Our target is an acyl carrier protein from Actinomycetota: MNRSPTMPVPTNTEVLQAIREELDAIKVPGAQEATEDQTWQDLDVDSLDLVELVKALEDRFGVAIADGRLKAIKTVGDAVALVQELAAEGAVA

Our starting binder is an antibody Fv, numbered sequentially along each chain: VH: QVQLVQSGAEVKKPGASVKVSCKASGYTFANHSMHWVRQAPGQGLEWMGYILPAAGRTKYNEKFKGKATMTSDTSASTAYMELSSLRSDDTAVYYCARLRVSEGDAFDYWGQGTTVTVSS VL: DIVMTQSPSTLSASVGDRVTITCKASQSDDLLVAWYQQKPGKAPKLLISDASTLASGVPSRFSGSGSGTEFTLTISSLQPDDFATYFCQQSSFYPYTFGQGTKLEIK

Modelled complex:
């Protein structure tokens, strides 16, 4: 599910809400109240959960997140930023 | 033609502050993180942190927390880094650099550098 | 922090030589590694990303390789424009870290 070159880059709010939905789908407590400042540890998201979340975000937004980047994603906000940056690089002006 | 143009050289006394600017053109400023990298005289490169303008999100190398403050003005397509309580060992060239996240994270465009000299 | 250690620190070579610069990481884990060229008074310029991907506009005599803890930059036939300082950099773990640099000098 790749984003079309004509699709707009998702907003911060859109990506944050997508992350909340995916966290809720994997039964993370407090998922719908997650904030950008929260770490995966704050949310009790383990490494398997994070891989599942990342795969879901890749599919939803049509982006590819390199395995080497996963360990640099420590907070919800890190994930929001990365999705937006990847989508922007795929967009055509 | 992405361009990053930085403000000019600064000479400061210990204890002062300096604010370096980095004006971007040729791409959507808000959607790429802007990183700051310093290079002390005759030394290597040291990553200081970044700002992502769309979110106002910052991340700092722990070494520079409390020393550096990164901000941006999206309407001016300009990133800023302020250094406080300057000491002689803050003397360095400070670069802004845009991170490209596709095909592996790498700094694909750099500003020309801003020399900050701190001397008594 | 991941320490990136380059060798050699200084390399003397002649035009036409094949040169290799090595960068060793303090730990092995799916590292994203880039290489940069820097000339005196100038900003670094990206040469290689993700260990082996040549950046746009970089001559094909530059190549990169490596995985795990060891990464190399190779210049197959050194040109006068290639005398500069070279840095490796990892971007997988915060803080991002650079190697200490390798100065390539004309013999």
């Amino acid at each position: 599910m790749n984003r079309s070159p004509t699709m707009p880059v998702p907003t911060n709010t859109e990506v944050l809400q997508a992350i909340r939905e995916e966290l809720d789908a994997i039964k993370v407590p407090g998922a719908q109240e997650a904030t950008e400042d929260q770490t995966w540890q704050d949310l009790d998201v383990d490494s398997l959960d994070l891989v599942e979340l990342v795969k879901a975000l890749e599919d939803r937004f049509g982006v590819a997140i390199a395995d080497g980047r996963l360990k640099a994603i420590k907070t919800v906000g890190d994930a929001v930023a990365l999705v937006q940056e990847l989508a922007a690089e795929g967009a055509v002006a | 033609q992405v361009q990053l143009v930085q403000s000019g050289a600064e000479v400061k006394k210990p204890g002062a502050s300096v604010k370096v600017s980095c004006k971007a053109s040729g791409y959507t400023f808000a959607n790429h993180s802007m990183h700051w990298v310093r290079q002390a005289p005759g030394q290597g490169l040291e990553w200081m942190g970044y700002i992502l303008p769309a979110a106002g999100r910052t991340k700092y190398n722990e070494k520079f927390k409390g020393k550096a403050t990164m901000t941006s003005d999206t309407s001016a397509s300009t990133a800023y880094m302020e250094l406080s309580s300057l000491r002689s060992d803050d003397t360095a060239v400070y670069y802004c650099a845009r991170l490209r996240v596709s095909e592996g994270d790498a700094f694909d465009y750099w500003g020309q550098g801003t020399t900050v000299t701190v001397s008594s | 922090d991941i320490v990136m250690t380059q060798s050699p620190s200084t390399l003397s070579a002649s035009v036409g030589d094949r040169v290799t610069i090595t960068c060793k990481a303090s730990q092995s884990d799916d590292l994203l590694v880039a290489w940069y060229q820097q000339k005196p008074g100038k900003a670094p310029k990206l040469l290689i990303s993700d260990a082996s991907t040549l950046a746009s506009g970089v001559p094909s005599r530059f190549s990169g390789s490596g995985s795990g803890t060891e990464f190399t930059l190779t210049i197959s036939s050194l040109q006068p424009d290639d005398f500069a300082t070279y840095f490796c950099q990892q971007s997988s773990f915060y803080p991002y870290t650079f190697g200490q640099g390798t100065k390539l000098e004309i013999k």

The site is mostly helical. Target residues G68, R69, K71 and A72 form a basic patch, mainly facing the light chain, while an acidic stretch from D78 to E89, dotted with alanines and leucines, faces the heavy chain. All structures and outcomes here are a model's predictions, unverified by measurement.

We begin with heavy-chain N31W+R57H+V101Y and light-chain S92T. In that order, the original residues touch target A88; A81; E85, L86 and E89; and G68 and A72. Under these substitutions, predicted affinity goes down against the start, our reference. The model finds no reliable pose, so contacts cannot tell us why.

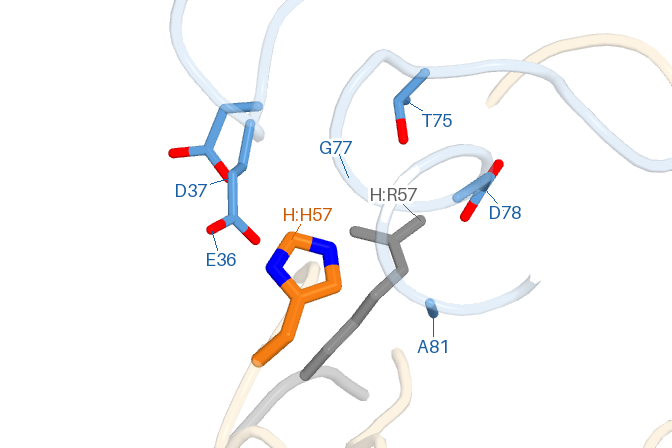
Heavy-chain R57H is shown near target D78 and A81, with the old side chain gray, the new one orange and the target's residues blue. These views use one predicted model apiece and draw its polar contacts as dashes; some don't hold up in repeat predictions, and the text doesn't count them.

Next comes heavy-chain R100K+S102F+D105E with light-chain F93I. Heavy-chain R100 grazes target E89, heavy-chain S102 hydrogen-bonds to it, heavy-chain D105 pairs with target R69, and light-chain F93 rests on target K71. This mutant shows a predicted loss in affinity. Its placement is uncertain, and we cannot single out a cause.

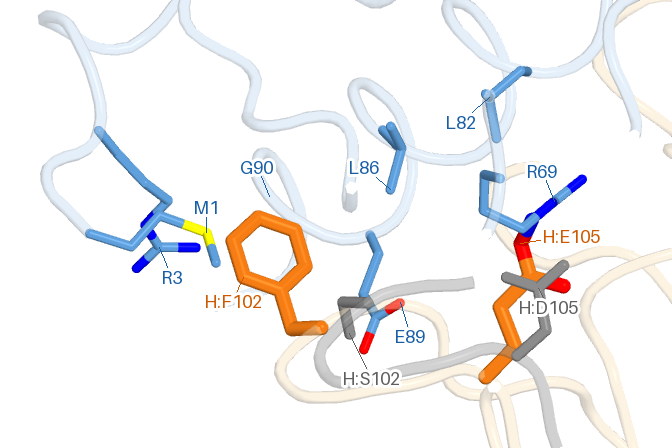
Heavy-chain S102F+D105E is shown with target R69, L86 and E89.

Now take light-chain D30T, where the aspartate only brushes target D67 and G68. Introducing it is expected to leave binding about the same, so we keep the reference. Threonine settles against target D67, but removing a negative charge here seems to matter little.

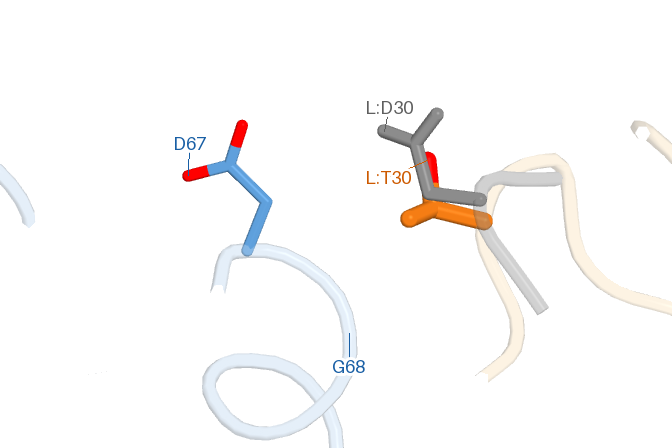
Light-chain D30T sits beside target D67 and G68.

We return to heavy-chain N31W+V101Y, this time alone. The asparagine touches target A88, and the valine nestles among target E85, L86 and E89. With this pair, predicted affinity decreases. No convincing pose emerges; one or both rings may be too bulky.

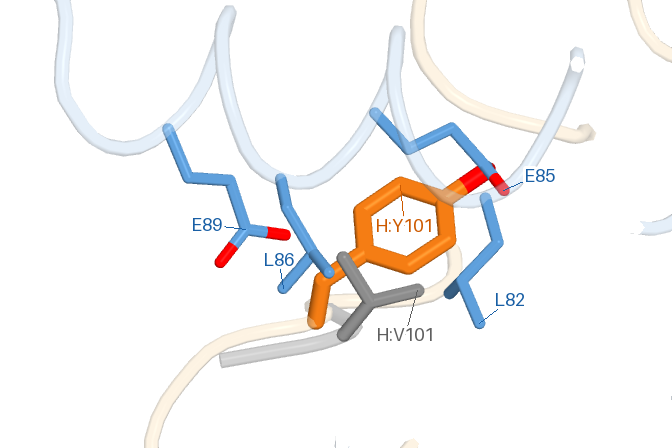
Heavy-chain V101Y is overlaid on the earlier pose, near target E85, L86 and E89.

Heavy-chain D105Y replaces the aspartate that forms a salt bridge with target R69. The computed result is much tighter binding, and this becomes our reference. Tyrosine lies against target R69 and L82, while heavy-chain L52, A54 and A55 pick up contacts around target Q84 and V9. Arginine offers a flat face and a hydrocarbon stem as well as a charge, and a ring probably makes good use of that surface.

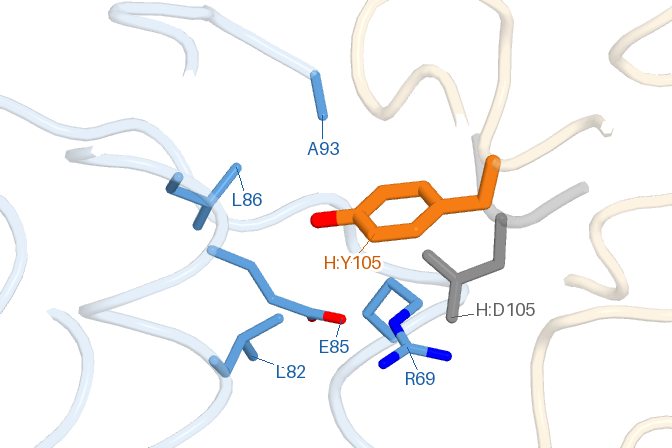
Heavy-chain D105Y appears with target R69, L82 and L86.

On that background, heavy-chain N31F replaces the asparagine touching target A88. Under this substitution, modelled affinity goes down sharply. Phenylalanine reaches target V9, A88 and V92, but contacts elsewhere with target L86, K71 and A72 are lost. Accommodating the ring may shift the whole antibody.

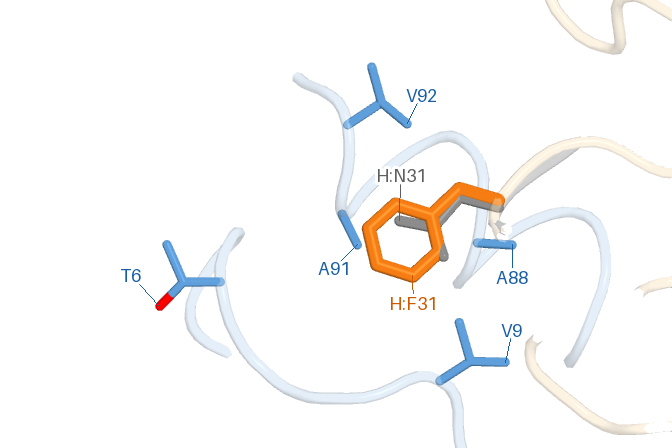
Heavy-chain N31F is shown among target V9, A88 and V92.

Heavy-chain R57F+R100V replaces two arginines. The first now hydrogen-bonds to target N12 and Q84, pairs with E36 and lies over V80 and A81; the second pairs with target E89. This mutant comes out with a predicted loss in affinity. Phenylalanine keeps only target A81, and valine hardly reaches target E89. The missing polar contacts are a likely cause, though we cannot divide the blame.

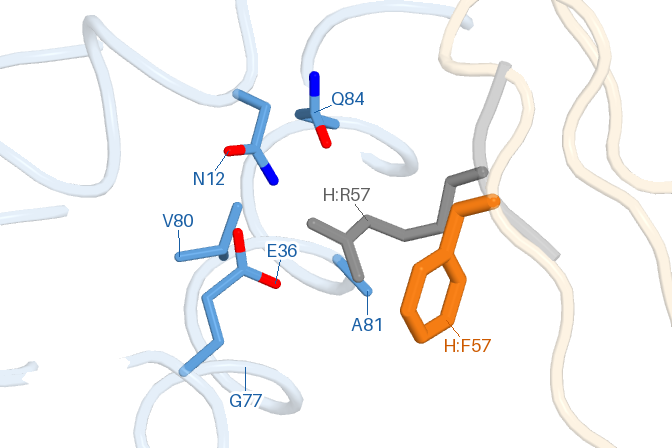
Heavy-chain R57F faces target N12, E36, A81 and Q84.

Consider heavy-chain R100G+Y105R with light-chain L32F+Y94L. Heavy-chain R100 pairs with target E89, and the other three original residues all contact target R69. Introducing these changes is predicted to lower binding greatly. There is no dependable pose, though putting an arginine beside target R69 could cause repulsion.

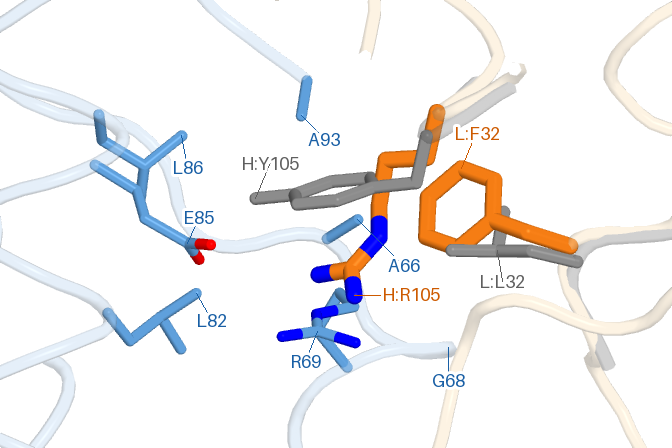
Heavy-chain Y105R and light-chain L32F are overlaid on the earlier pose, around target G68, R69 and L82.

We move to heavy-chain L52H+A54S+A55R+L99M. The first three positions cover target Q84, E85 and V9, while the fourth skims target E85 and E89. With these substitutions, affinity is expected to decrease steeply. The model cannot place this mutant with confidence; perhaps the loop has little room for larger or more polar groups.

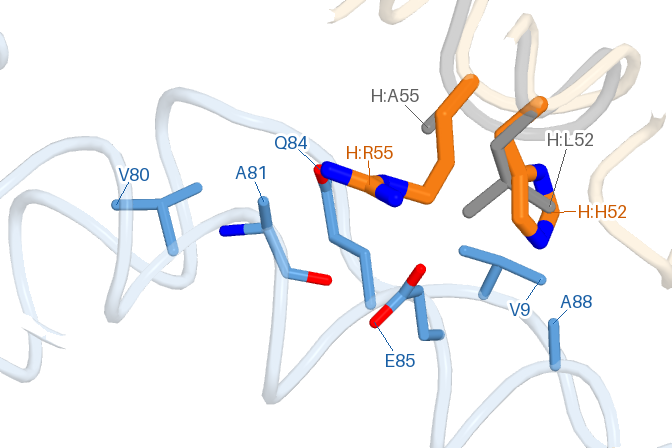
Heavy-chain L52H+A55R is overlaid on the earlier pose, near target V9, Q84 and E85.

Heavy-chain R100H+Y105D changes the arginine paired with target E89 and the tyrosine lying on target R69 and L82. We compute much weaker binding. Histidine hydrogen-bonds to target E89 and aspartate restores the salt bridge to target R69, but several light-chain contacts disappear. This fits a preference for a ring at heavy-chain 105, although the histidine may contribute.

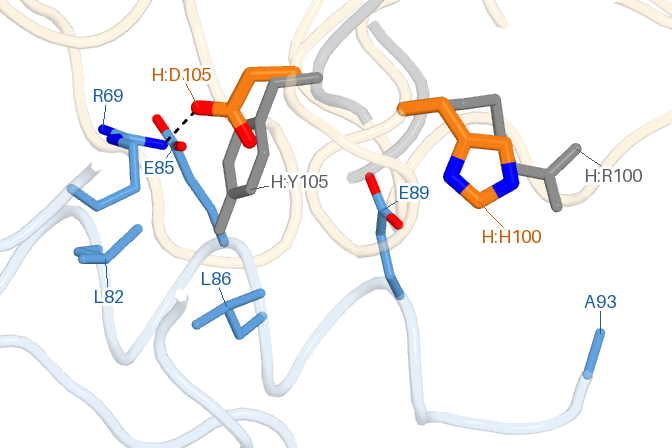
Heavy-chain R100H+Y105D appears with target R69, L82 and E89.

Light-chain Y96R replaces a tyrosine that touches and hydrogen-bonds to target R69. Under this substitution, predicted affinity holds roughly steady, and the reference stays. Two positive charges now sit close together, while heavy-chain T28 and N31 gain contact with target V92. Those gains may offset the cost, but the contacts give no clear explanation.

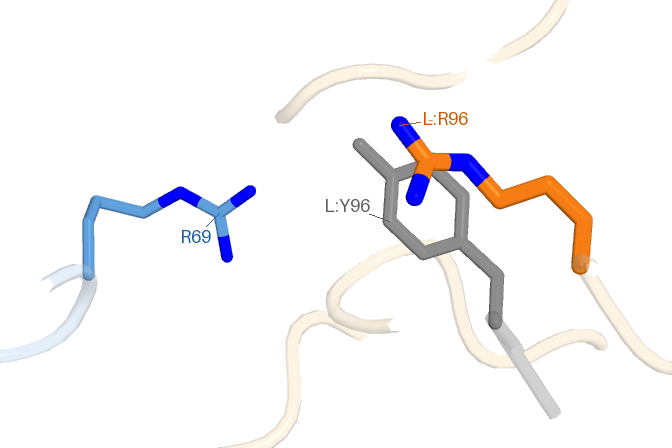
Light-chain Y96R is shown beside target R69.

In light-chain S92M+Y94E, the outgoing serine hydrogen-bonds to the backbone of target G68, and the tyrosine bonds to target R69 and touches A72. This mutant shows a predicted gain in affinity and becomes the reference. Methionine lies against target R69 and bonds to it through the backbone, while glutamate has no lasting partner. The new packing or a negative charge near the basic patch could be responsible.

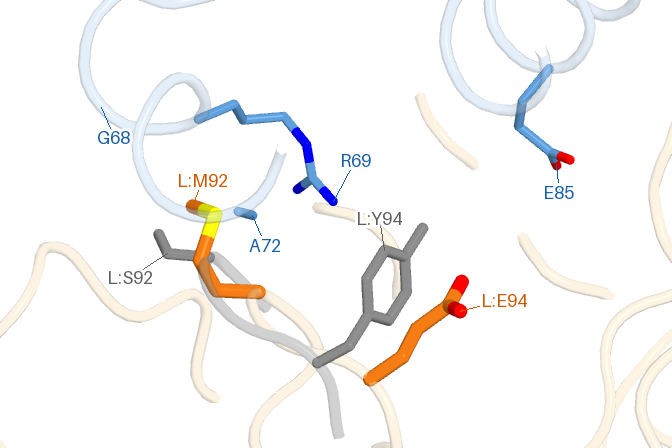
Light-chain S92M+Y94E appears with target G68, R69 and A72.

From there we try light-chain V33L+F93D. The valine makes no regular contact, while the phenylalanine rests on target K71 and A72. Introducing the pair is predicted to lower binding. Aspartate forms a salt bridge with target K74, and leucine stays off the target. Lost ring packing may outweigh the bridge, or the leucine may disturb its own loop.

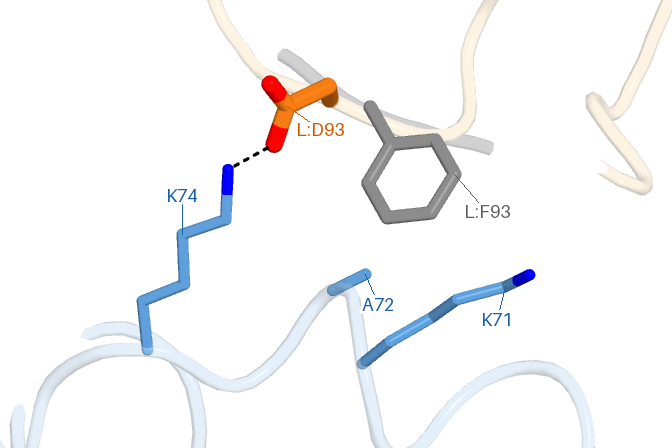
Light-chain F93D faces target K71, A72 and K74.

Now we combine heavy-chain Y105F with light-chain D29E. The tyrosine lies on target R69, and the aspartate pairs with target K71. In this event, modelled affinity more or less stays put, as does the reference. Phenylalanine contacts target R69 and L82, while glutamate scarcely meets target K71. This suggests the ring matters more than its hydroxyl.

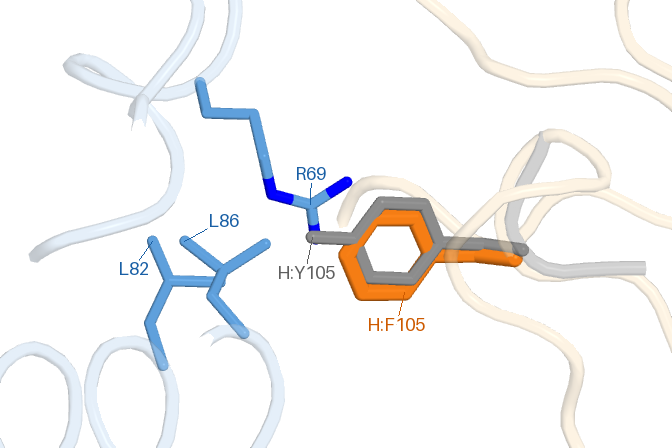
Heavy-chain Y105F is shown with target R69, L82 and L86.

Take heavy-chain H32F+R57Y with light-chain D30Y+M92D. The histidine touches target E89, the arginine links target N12, E36 and Q84, and the light-chain pair contact target G68 and R69. The calculation gives far weaker binding. With no trustworthy pose, losing the arginine's network is only one possible reason.

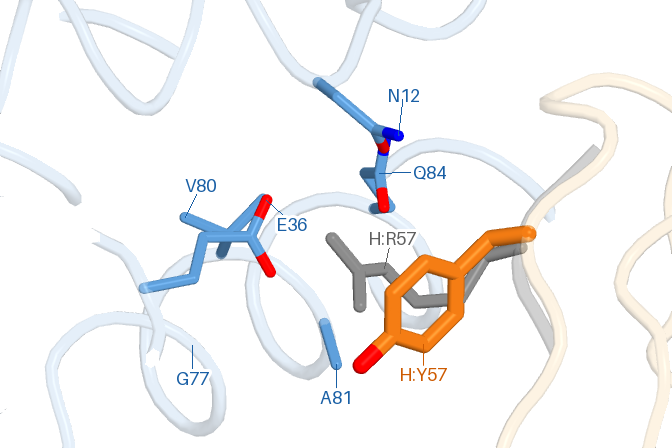
Heavy-chain R57Y is overlaid on the earlier pose, near target N12, E36 and Q84.

Then we have heavy-chain A30T+S102R with light-chain M92S+F93D. The alanine has no stable contact, the serine's backbone bonds to target E89, the methionine lies on target R69, and the phenylalanine covers target K71 and A72. Under these substitutions, predicted affinity goes up, and we carry all four forward. Threonine brushes target A88, and arginine keeps the backbone bond while bringing positive charge toward the acidic stretch. Both light-chain residues touch target K71, with serine bonding to target G68 and aspartate pairing with target K74. Better charge matching may help, but that aspartate also appeared in a losing mutant, so no single substitution earns the credit.

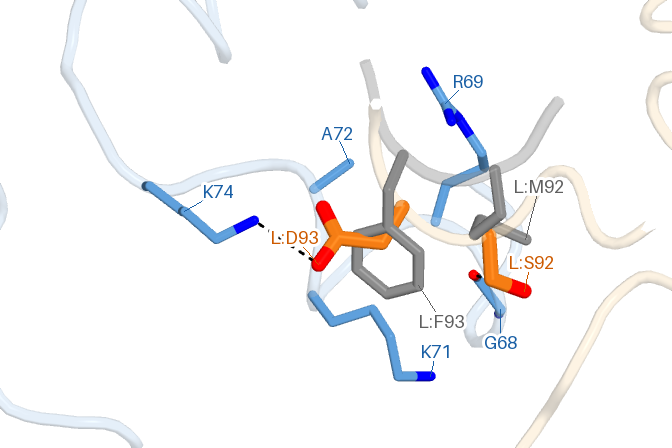
Light-chain M92S+F93D appears with target G68, K71 and K74.

That mutant is our best overall, predicted to bind far better than the start. It carries heavy-chain A30T+S102R+D105Y and light-chain F93D+Y94E: VH: QVQLVQSGAEVKKPGASVKVSCKASGYTFTNHSMHWVRQAPGQGLEWMGYILPAAGRTKYNEKFKGKATMTSDTSASTAYMELSSLRSDDTAVYYCARLRVREGYAFDYWGQGTTVTVSS VL: DIVMTQSPSTLSASVGDRVTITCKASQSDDLLVAWYQQKPGKAPKLLISDASTLASGVPSRFSGSGSGTEFTLTISSLQPDDFATYFCQQSSDEPYTFGQGTKLEIK

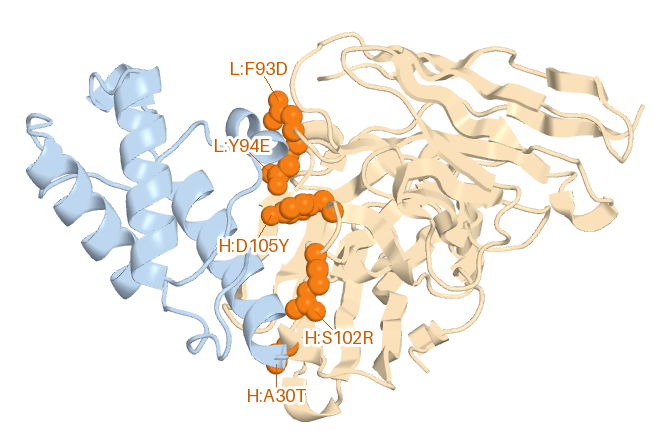
The final complex shows the target in pale blue, the binder in pale orange and the side chains that differ from the start as orange spheres.

So what does this target want? Most clearly, the predictions favor an aromatic ring at heavy-chain 105, against target R69. In the best design, light-chain L32, E94 and Y96 surround that same arginine with packing, a salt bridge and a hydrogen bond. Light-chain D93 pairs with target K74, though both new acidic residues are favored only as parts of combinations.

Along the acidic stretch, the predictions favor keeping heavy-chain R57 for its network with target N12, E36 and Q84, and compact heavy-chain V101 against target E85, L86 and E89. Heavy-chain K59 pairs with target D78, heavy-chain H32 and R102 hydrogen-bond to target E89, and heavy-chain L52, A54 and A55 supply nonpolar contact with target Q84 and V9.

They argue against a bulky ring at heavy-chain 31. Less directly, since these substitutions came in groups, they also disfavor rings at heavy-chain 57 and 101, a charge at heavy-chain 105, and larger or more polar groups at heavy-chain 52, 54 and 55.